# Mutating a minibinder against a dinitrogenase iron-molybdenum cofactor biosynthesis protein

Target, dinitrogenase iron-molybdenum cofactor biosynthesis protein: MKKIAVSVDTDEGLKSPVSQHFGRCPYYVVVEVEADKIVANTVHKNPYAGSHQSGVMPEFIRSLGADVIISGGMGPRAIGFFQQLGIEPQTGVTGTVEEVVRRYIAGEAGGASPCGHSR

Starting minibinder: SEAERLKEKYLKLFEEFKKLVKEGENIDEVELYRLMFEQIDILDRIEKLEGKDKEFEDKFQEMMSIFKEYLEKKKKQQ

This is the structural model for those sequences.
Amino acid sequence: MKKIAVSVDTDEGLKSPVSQHFGRCPYYVVVEVEADKIVANTVHKNPYAGSHQSGVMPEFIRSLGADVIISGGMGPRAIGFFQQLGIEPQTGVTGTVEEVVRRYIAGEAGGASPCGHSR
Amino acid sequence: SEAERLKEKYLKLFEEFKKLVKEGENIDEVELYRLMFEQIDILDRIEKLEGKDKEFEDKFQEMMSIFKEYLEKKKKQQ
Repeated sequence: MKKIAVSVDTDEGLKSPVSQHFGRCPYYVVVEVEADKIVANTVHKNPYAGSHQSGVMPEFIRSLGADVIISGGMGPRAIGFFQQLGIEPQTGVTGTVEEVVRRYIAGEAGGASPCGHSR
Repeated sequence: SEAERLKEKYLKLFEEFKKLVKEGENIDEVELYRLMFEQIDILDRIEKLEGKDKEFEDKFQEMMSIFKEYLEKKKKQQ
């Protein structure tokens, strides 16, 4: 079983669009994948998005027992941090949670890069 | 300005981070990761507003070095 955390703009679960803002997105979706199938997802509010503080909440950090973190935008500092924690960062993607997770599953043999589209 | 406010907040978080790691025994890892993530986010925002700032980049690199040492100590104790 693999857990994938995705930064998102809405609380619509698998239908939520992936956010371009890793640390200040309003929500995160944690997706559980078994045997190349999505078997569960949970939506988590980012309390820092709606208040006055930036960053991520402690409960989100604990729930990052995730194997993979996906966002449309993620700076090199955040990438380095996740790599030190052993969490695979995936950035530069667009679409809904379901779309990006399915692409990740389909491209898993292709490594950590986004779809890798040069055209 | 927003950039000055962010810089003041970054410095406070940096000092809180160092104090937390210094305590040593039963570091609250949830709080440790929160302080680090907030610093990362704030520094990215400062750079979007004013571009790269060497003083703050040096502080960030110091934080990452301290964190790396923490992780190495944790491995040896296990």

Every structure and every effect on binding described here is a computer prediction, not a measurement.

## M36G

Met36, in the binder's second helix, packs against the target's Phe81. What happens when glycine removes this side chain?

Prediction: The mutant ranks better and becomes the parent. Gly36 only grazes Phe81, while the binder's third helix gains contacts with target Gln84 through Lys68 and Leu71. Removing bulk may let the binder settle closer.

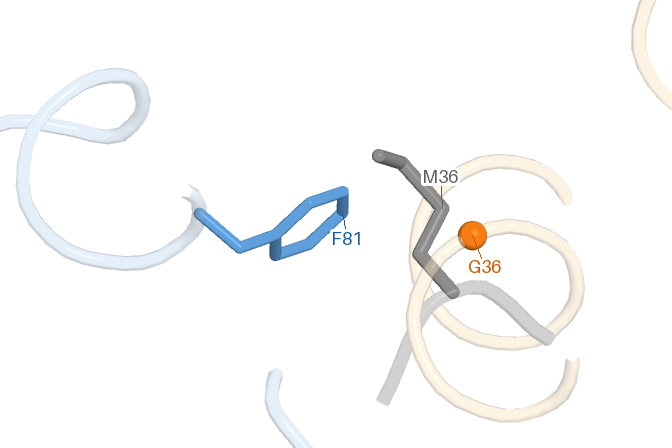
M36G beside target Phe81, with the old side chain gray, the new one orange and target residues blue. Only one of the repeated predictions is pictured each time, with dashes for its possible hydrogen bonds; some don't hold up in repeat predictions, and the text doesn't count them.

## Y33W/I40Y

Binder Tyr33 lies against the target's Arg62 and Leu85, and Ile40 against its Arg77, Ala78 and Phe81. How do larger, aromatic side chains fare at both positions?

Prediction: The pair is strongly disfavored by the calculation, and the parent stays. No reliable bound arrangement emerges. Crowding is plausible, but either mutation could be responsible.

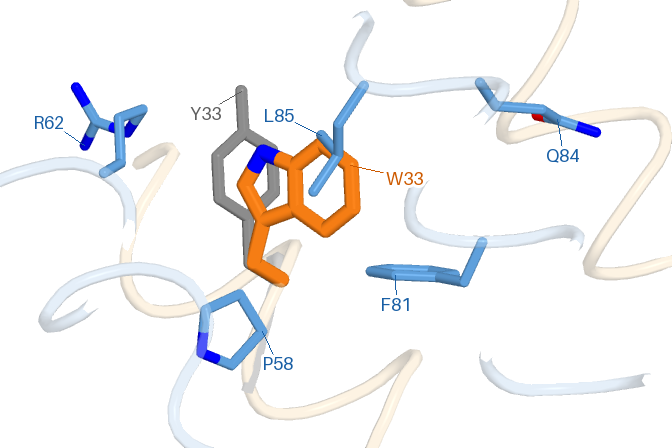
Y33W, overlaid on the parent's pose, near target Pro58, Arg62, Phe81, Gln84 and Leu85.

## Y33L/E38Q

Binder Tyr33 still meets the target's Arg62 and Leu85, while Glu38 just brushes its Gln53. What follows from a smaller, aliphatic residue at 33 and a neutral one at 38?

Prediction: Computed binding goes up, and both mutations are kept. Leu33 packs against target Glu59, Phe81 and Leu85, and Gln38 finds no lasting partner. Binder Glu29 gains a salt bridge to target Arg62, perhaps because the tyrosine ring is gone, though the two mutations share the credit.

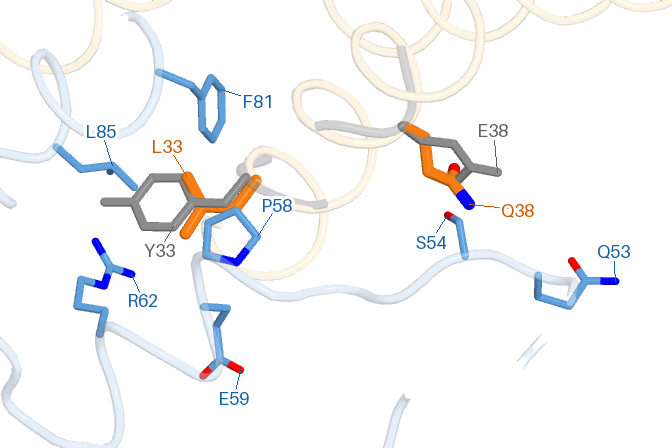
Y33L/E38Q among target Gln53, Ser54, Glu59, Arg62, Phe81 and Leu85.

## I40V

Binder Ile40 sits against the target's Arg77, Ala78 and Phe81. Does shortening it by one carbon matter?

Prediction: The mutation is predicted to strengthen binding and is carried forward. Val40 touches the same three residues, so the contacts alone do not explain the gain. A smaller side chain may simply fit this helical surface more comfortably.

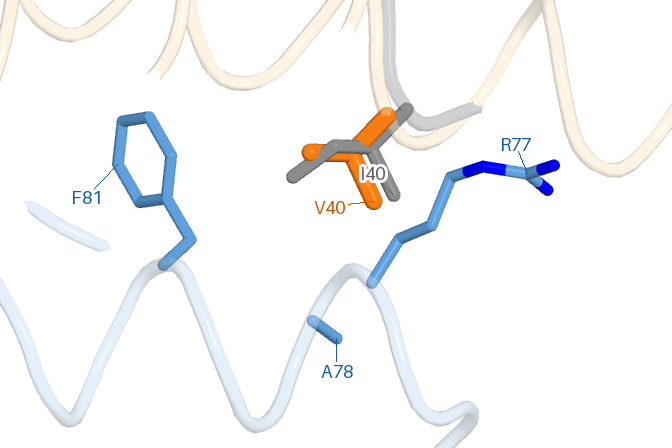
I40V against target Arg77, Ala78 and Phe81.

## F37N/R45K

Binder Phe37 contacts the target's Phe22, Gly55, Met57, Pro58, Ala78 and Phe81, while Arg45 hardly reaches its His52. What do a small amide at 37 and a different positive residue at 45 do?

Prediction: This mutant ranks far worse and is dropped. Asn37 retains only Pro58, and Lys45 lies near the target's like-charged Arg24. Lost hydrophobic packing is the likelier cause, although repulsion may contribute.

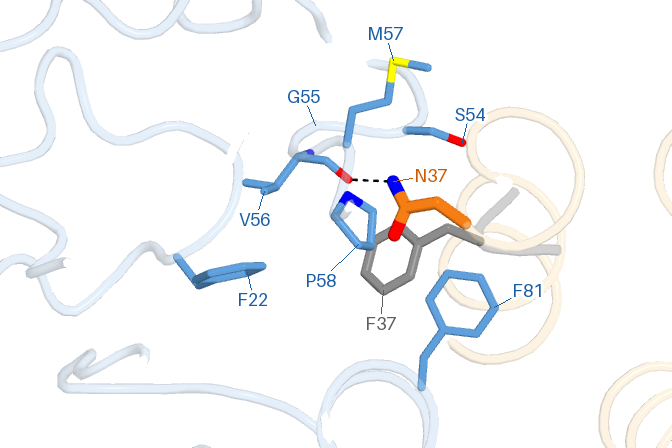
F37N with target Phe22, Gly55, Met57, Pro58 and Phe81.

## V40W

Binder Val40 rests on the target's Arg77, Ala78 and Phe81. How does tryptophan compare here?

Prediction: Computed binding falls sharply, so valine remains. The mutant cannot be placed on the target with confidence. Together with valine's advantage over isoleucine, this suggests that space at position 40 is tight.

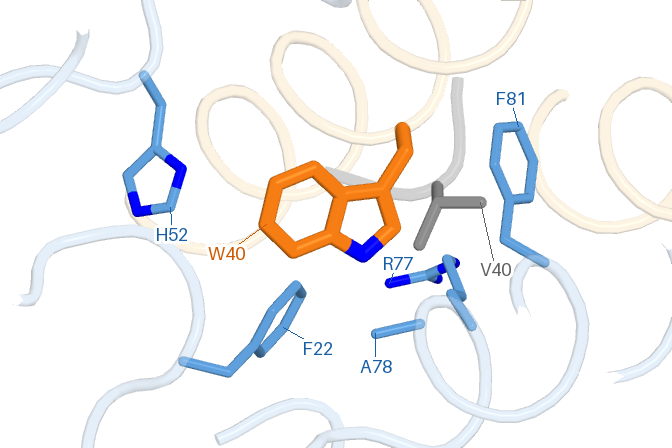
V40W near target Phe22, His52, Arg77, Ala78 and Phe81.

## L33F

Binder Leu33 touches the target's Glu59, Phe81 and Leu85. What if it stays hydrophobic but becomes aromatic?

Prediction: The mutation is predicted to weaken binding greatly and is not kept. Phe33 contacts Arg62 and Leu85, as tyrosine did, and gives up Glu59 and Phe81. The site appears to suit leucine's branched shape better than a flat ring.

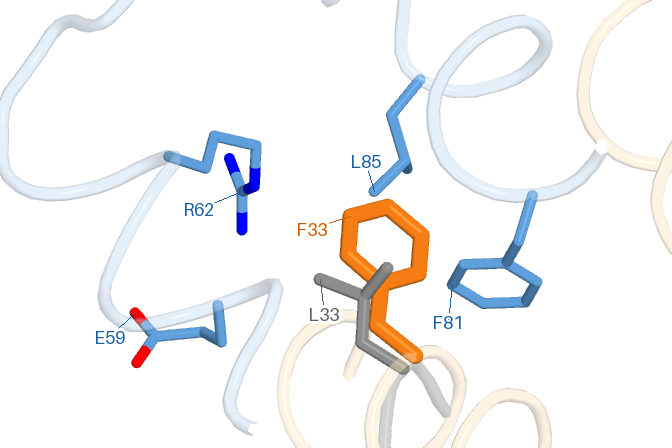
L33F among target Glu59, Arg62, Phe81 and Leu85.

## D41E

Binder Asp41, also in the second helix, hydrogen-bonds to Ser54 in a target loop. What changes when the same charge reaches one carbon farther?

Prediction: The calculation favors this mutant, making it the new parent. Glu41 hydrogen-bonds to the backbone of target Gly55. Binder Gln38 now packs against Ser54, while Phe37 loses target Met57. The extra length probably brings the carboxylate within reach of the loop's backbone.

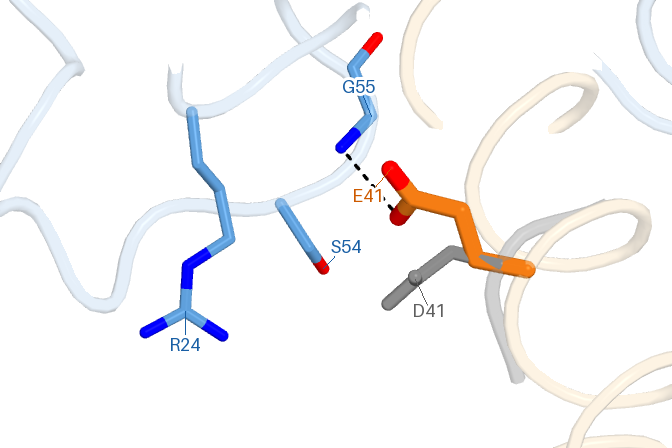
D41E with target Arg24, Ser54 and Gly55.

## E29H/F60Y

Binder Glu29 forms a salt bridge with target Arg62, and Phe60, in the third helix, lies against target Arg77. What comes of replacing the acid with histidine and adding a hydroxyl to the ring?

Prediction: The double mutant ranks far below the parent and is set aside. His29 loses the salt bridge and only skims target Glu59, while Tyr60 still meets Arg77. The hydrogen bonds from binder Glu41 and Met64 to the target also disappear. Losing the charge pair may matter, but the hydroxyl's effect cannot be separated from it.

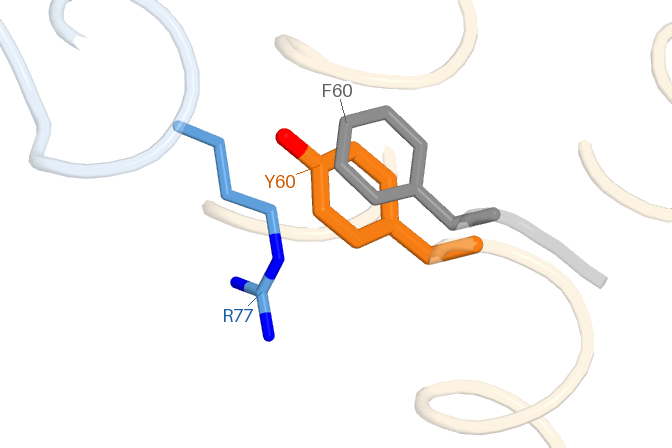
F60Y beside target Arg77.

## E29D

Binder Glu29 pairs with the target's Arg62. Does the length of this acid make a difference?

Prediction: Computed binding is essentially unchanged, and the parent keeps glutamate. Asp29 makes the same salt bridge, suggesting that the flexible arginine can accommodate either length. Binder Lys74 no longer lies close to Arg62, with no evident benefit.

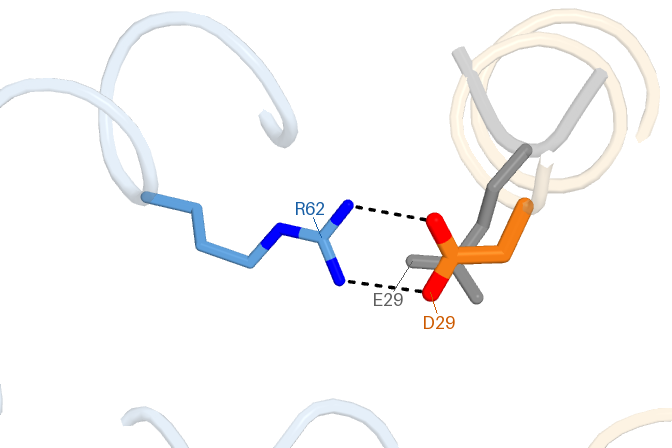
E29D beside target Arg62.

## L43K

Binder Leu43 packs against the target's Arg77. How does lysine, with its long carbon chain and charged tip, behave here?

Prediction: Lysine is heavily disfavored, and leucine stays. Lys43 still packs against Arg77 but brings two positive charges together. Binder Met64, Lys68 and Leu71 also lose interactions with target Gln84, so repulsion may be shifting the third helix.

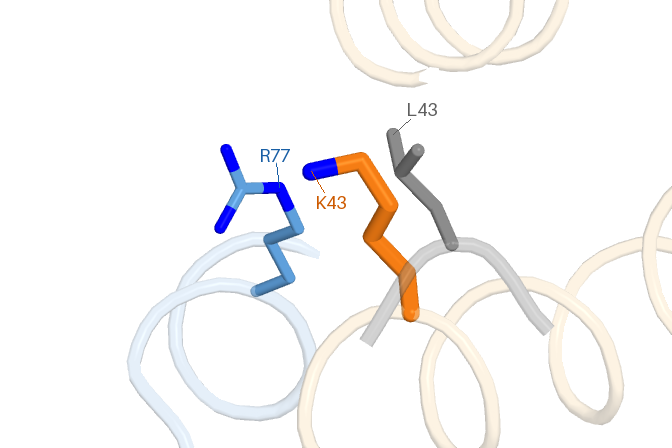
L43K beside target Arg77.

## F60R

The ring of binder Phe60 also lies against target Arg77. Arginines can stack on one another, so what does an arginine do here?

Prediction: The mutant ranks much worse and is discarded. It yields no dependable pose, so its contacts cannot be read. As at position 43, positive charge beside Arg77 is a plausible cause, along with the loss of hydrophobic packing.

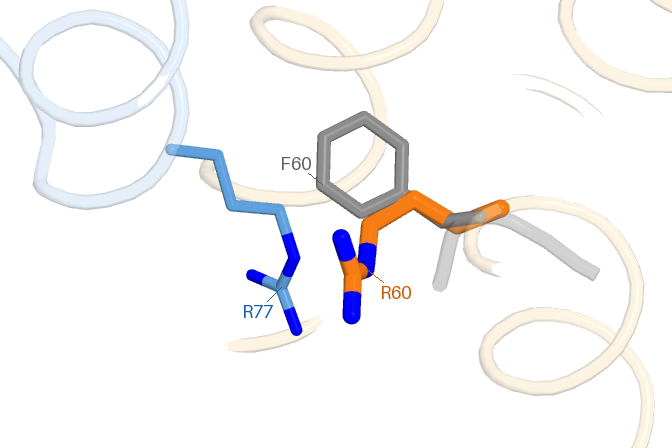
F60R near target Arg77.

## F37M

In the current parent, binder Phe37 touches the target's Gly55, Pro58, Ala78 and Phe81. How does flexible, hydrophobic methionine compare?

Prediction: Binding is predicted to weaken substantially, so phenylalanine is retained. Met37 keeps Pro58 and Phe81 but misses Gly55 and Ala78. Hydrophobicity alone seems insufficient: the broad ring probably spans this site in a way that neither methionine nor asparagine can.

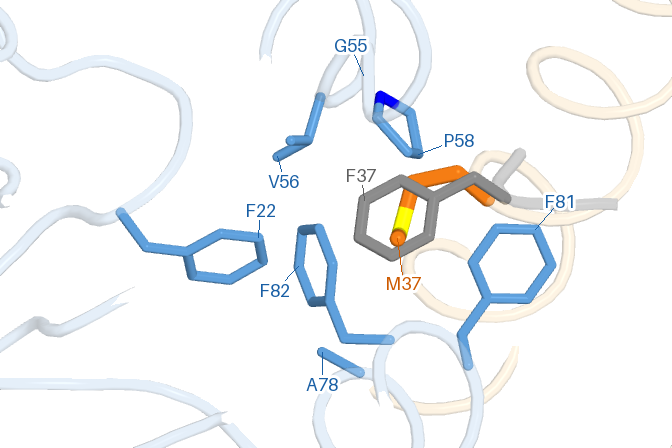
F37M among target Phe22, Gly55, Pro58, Ala78, Phe81 and Phe82.

## E41T

Binder Glu41 hydrogen-bonds to the backbone of target Gly55. What is the effect of threonine, a short residue with a hydroxyl?

Prediction: Computed binding goes down, and the parent stands. Thr41 makes no persistent contact with the target, probably because it is too short. Binder Leu33 and Phe37 gain some packing, which apparently does not compensate.

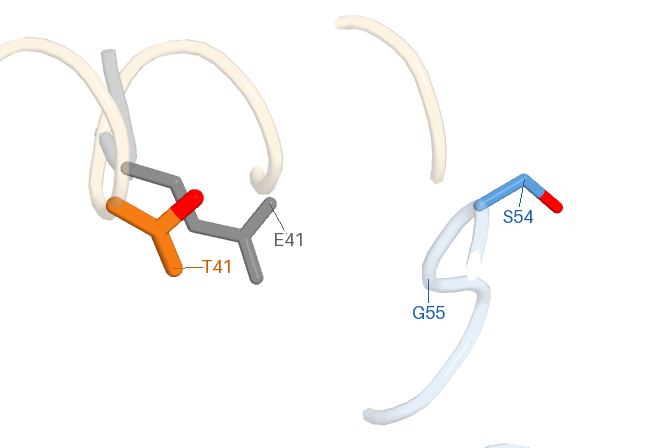
E41T near target Ser54 and Gly55.

## E41A

Alanine suits helices but has no polar side chain. What happens when it replaces binder Glu41, the partner of the target's Gly55 backbone?

Prediction: This mutant ranks worse and is not adopted. Ala41 makes only glancing contact with target Ser54. Aspartate, threonine and alanine all lack the bond to Gly55 and all rank below glutamate, which suggests that this bond matters.

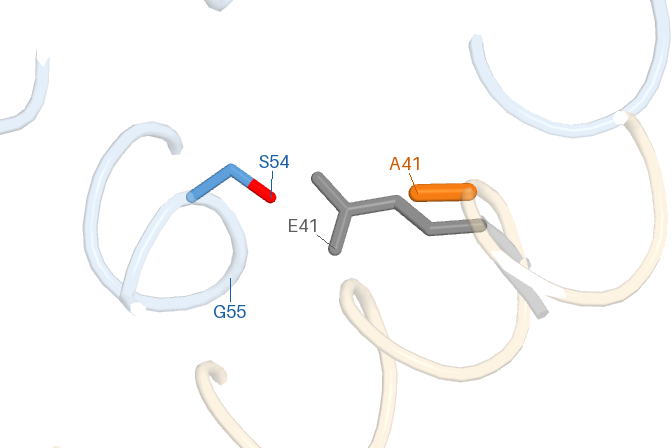
E41A near target Ser54 and Gly55.

## G36M

Binder Gly36 scarcely meets the target's Phe81. What does restoring methionine do, now that nearby positions have changed?

Prediction: The reversal is strongly disfavored, and glycine stays. Met36 packs against Phe81 again, but binder Glu41 loses its bond to target Gly55, Arg34 loses Gly55, and Phe37 trades target Ala78 for Val56 and Phe82. The added bulk seems to displace the second helix, outweighing its own contact.

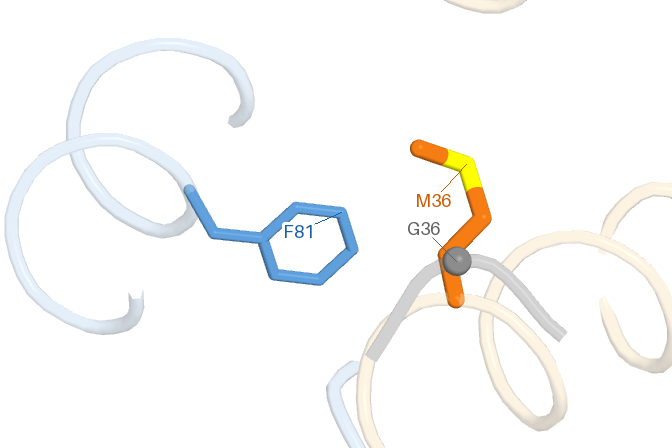
G36M beside target Phe81.

## What this target wants from a binder

The best design carries Y33L/M36G/E38Q/I40V/D41E. It ranks far better than the start, and its interface is predicted with confidence.

Final minibinder: SEAERLKEKYLKLFEEFKKLVKEGENIDEVELLRLGFQQVEILDRIEKLEGKDKEFEDKFQEMMSIFKEYLEKKKKQQ

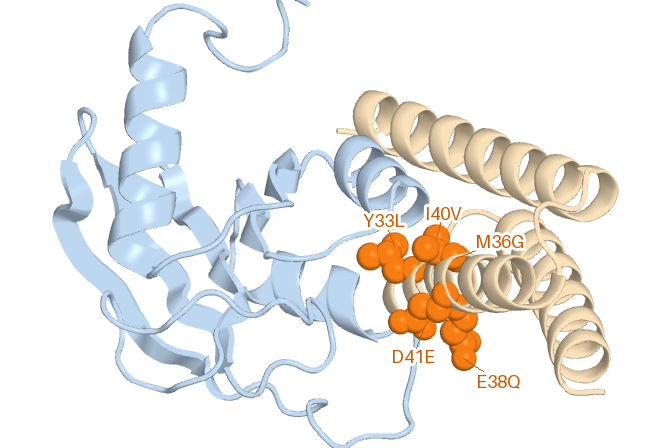
The final complex, with the target pale blue, the binder pale orange and the side chains that differ from the start as orange spheres.

The predictions favor a close hydrophobic fit around the target's Pro58, Ala78, Phe81 and Leu85. On the binder, that means phenylalanine at 37 surrounded by compact residues: leucine at 33, glycine at 36 and valine at 40. Binder Met64, Phe67, Lys68 and Leu71 meet the target around Gln84, though none is mutated here.

At the edges, the predictions favor glutamate at binder position 41, long enough to reach the target's Gly55 backbone, and accept either acid at 29, opposite target Arg62. Gln38 contacts target Ser54, but its own contribution is not isolated. Target Arg77 is held by binder Leu43 and Phe60 and by salt bridges from Asp44, Glu47 and Glu57.

The changes to avoid, according to the calculation, are positive charge beside the target's Arg77, aromatic rings at binder positions 33 and 40, bulk at 36, loss of the ring at 37 and short side chains at 41.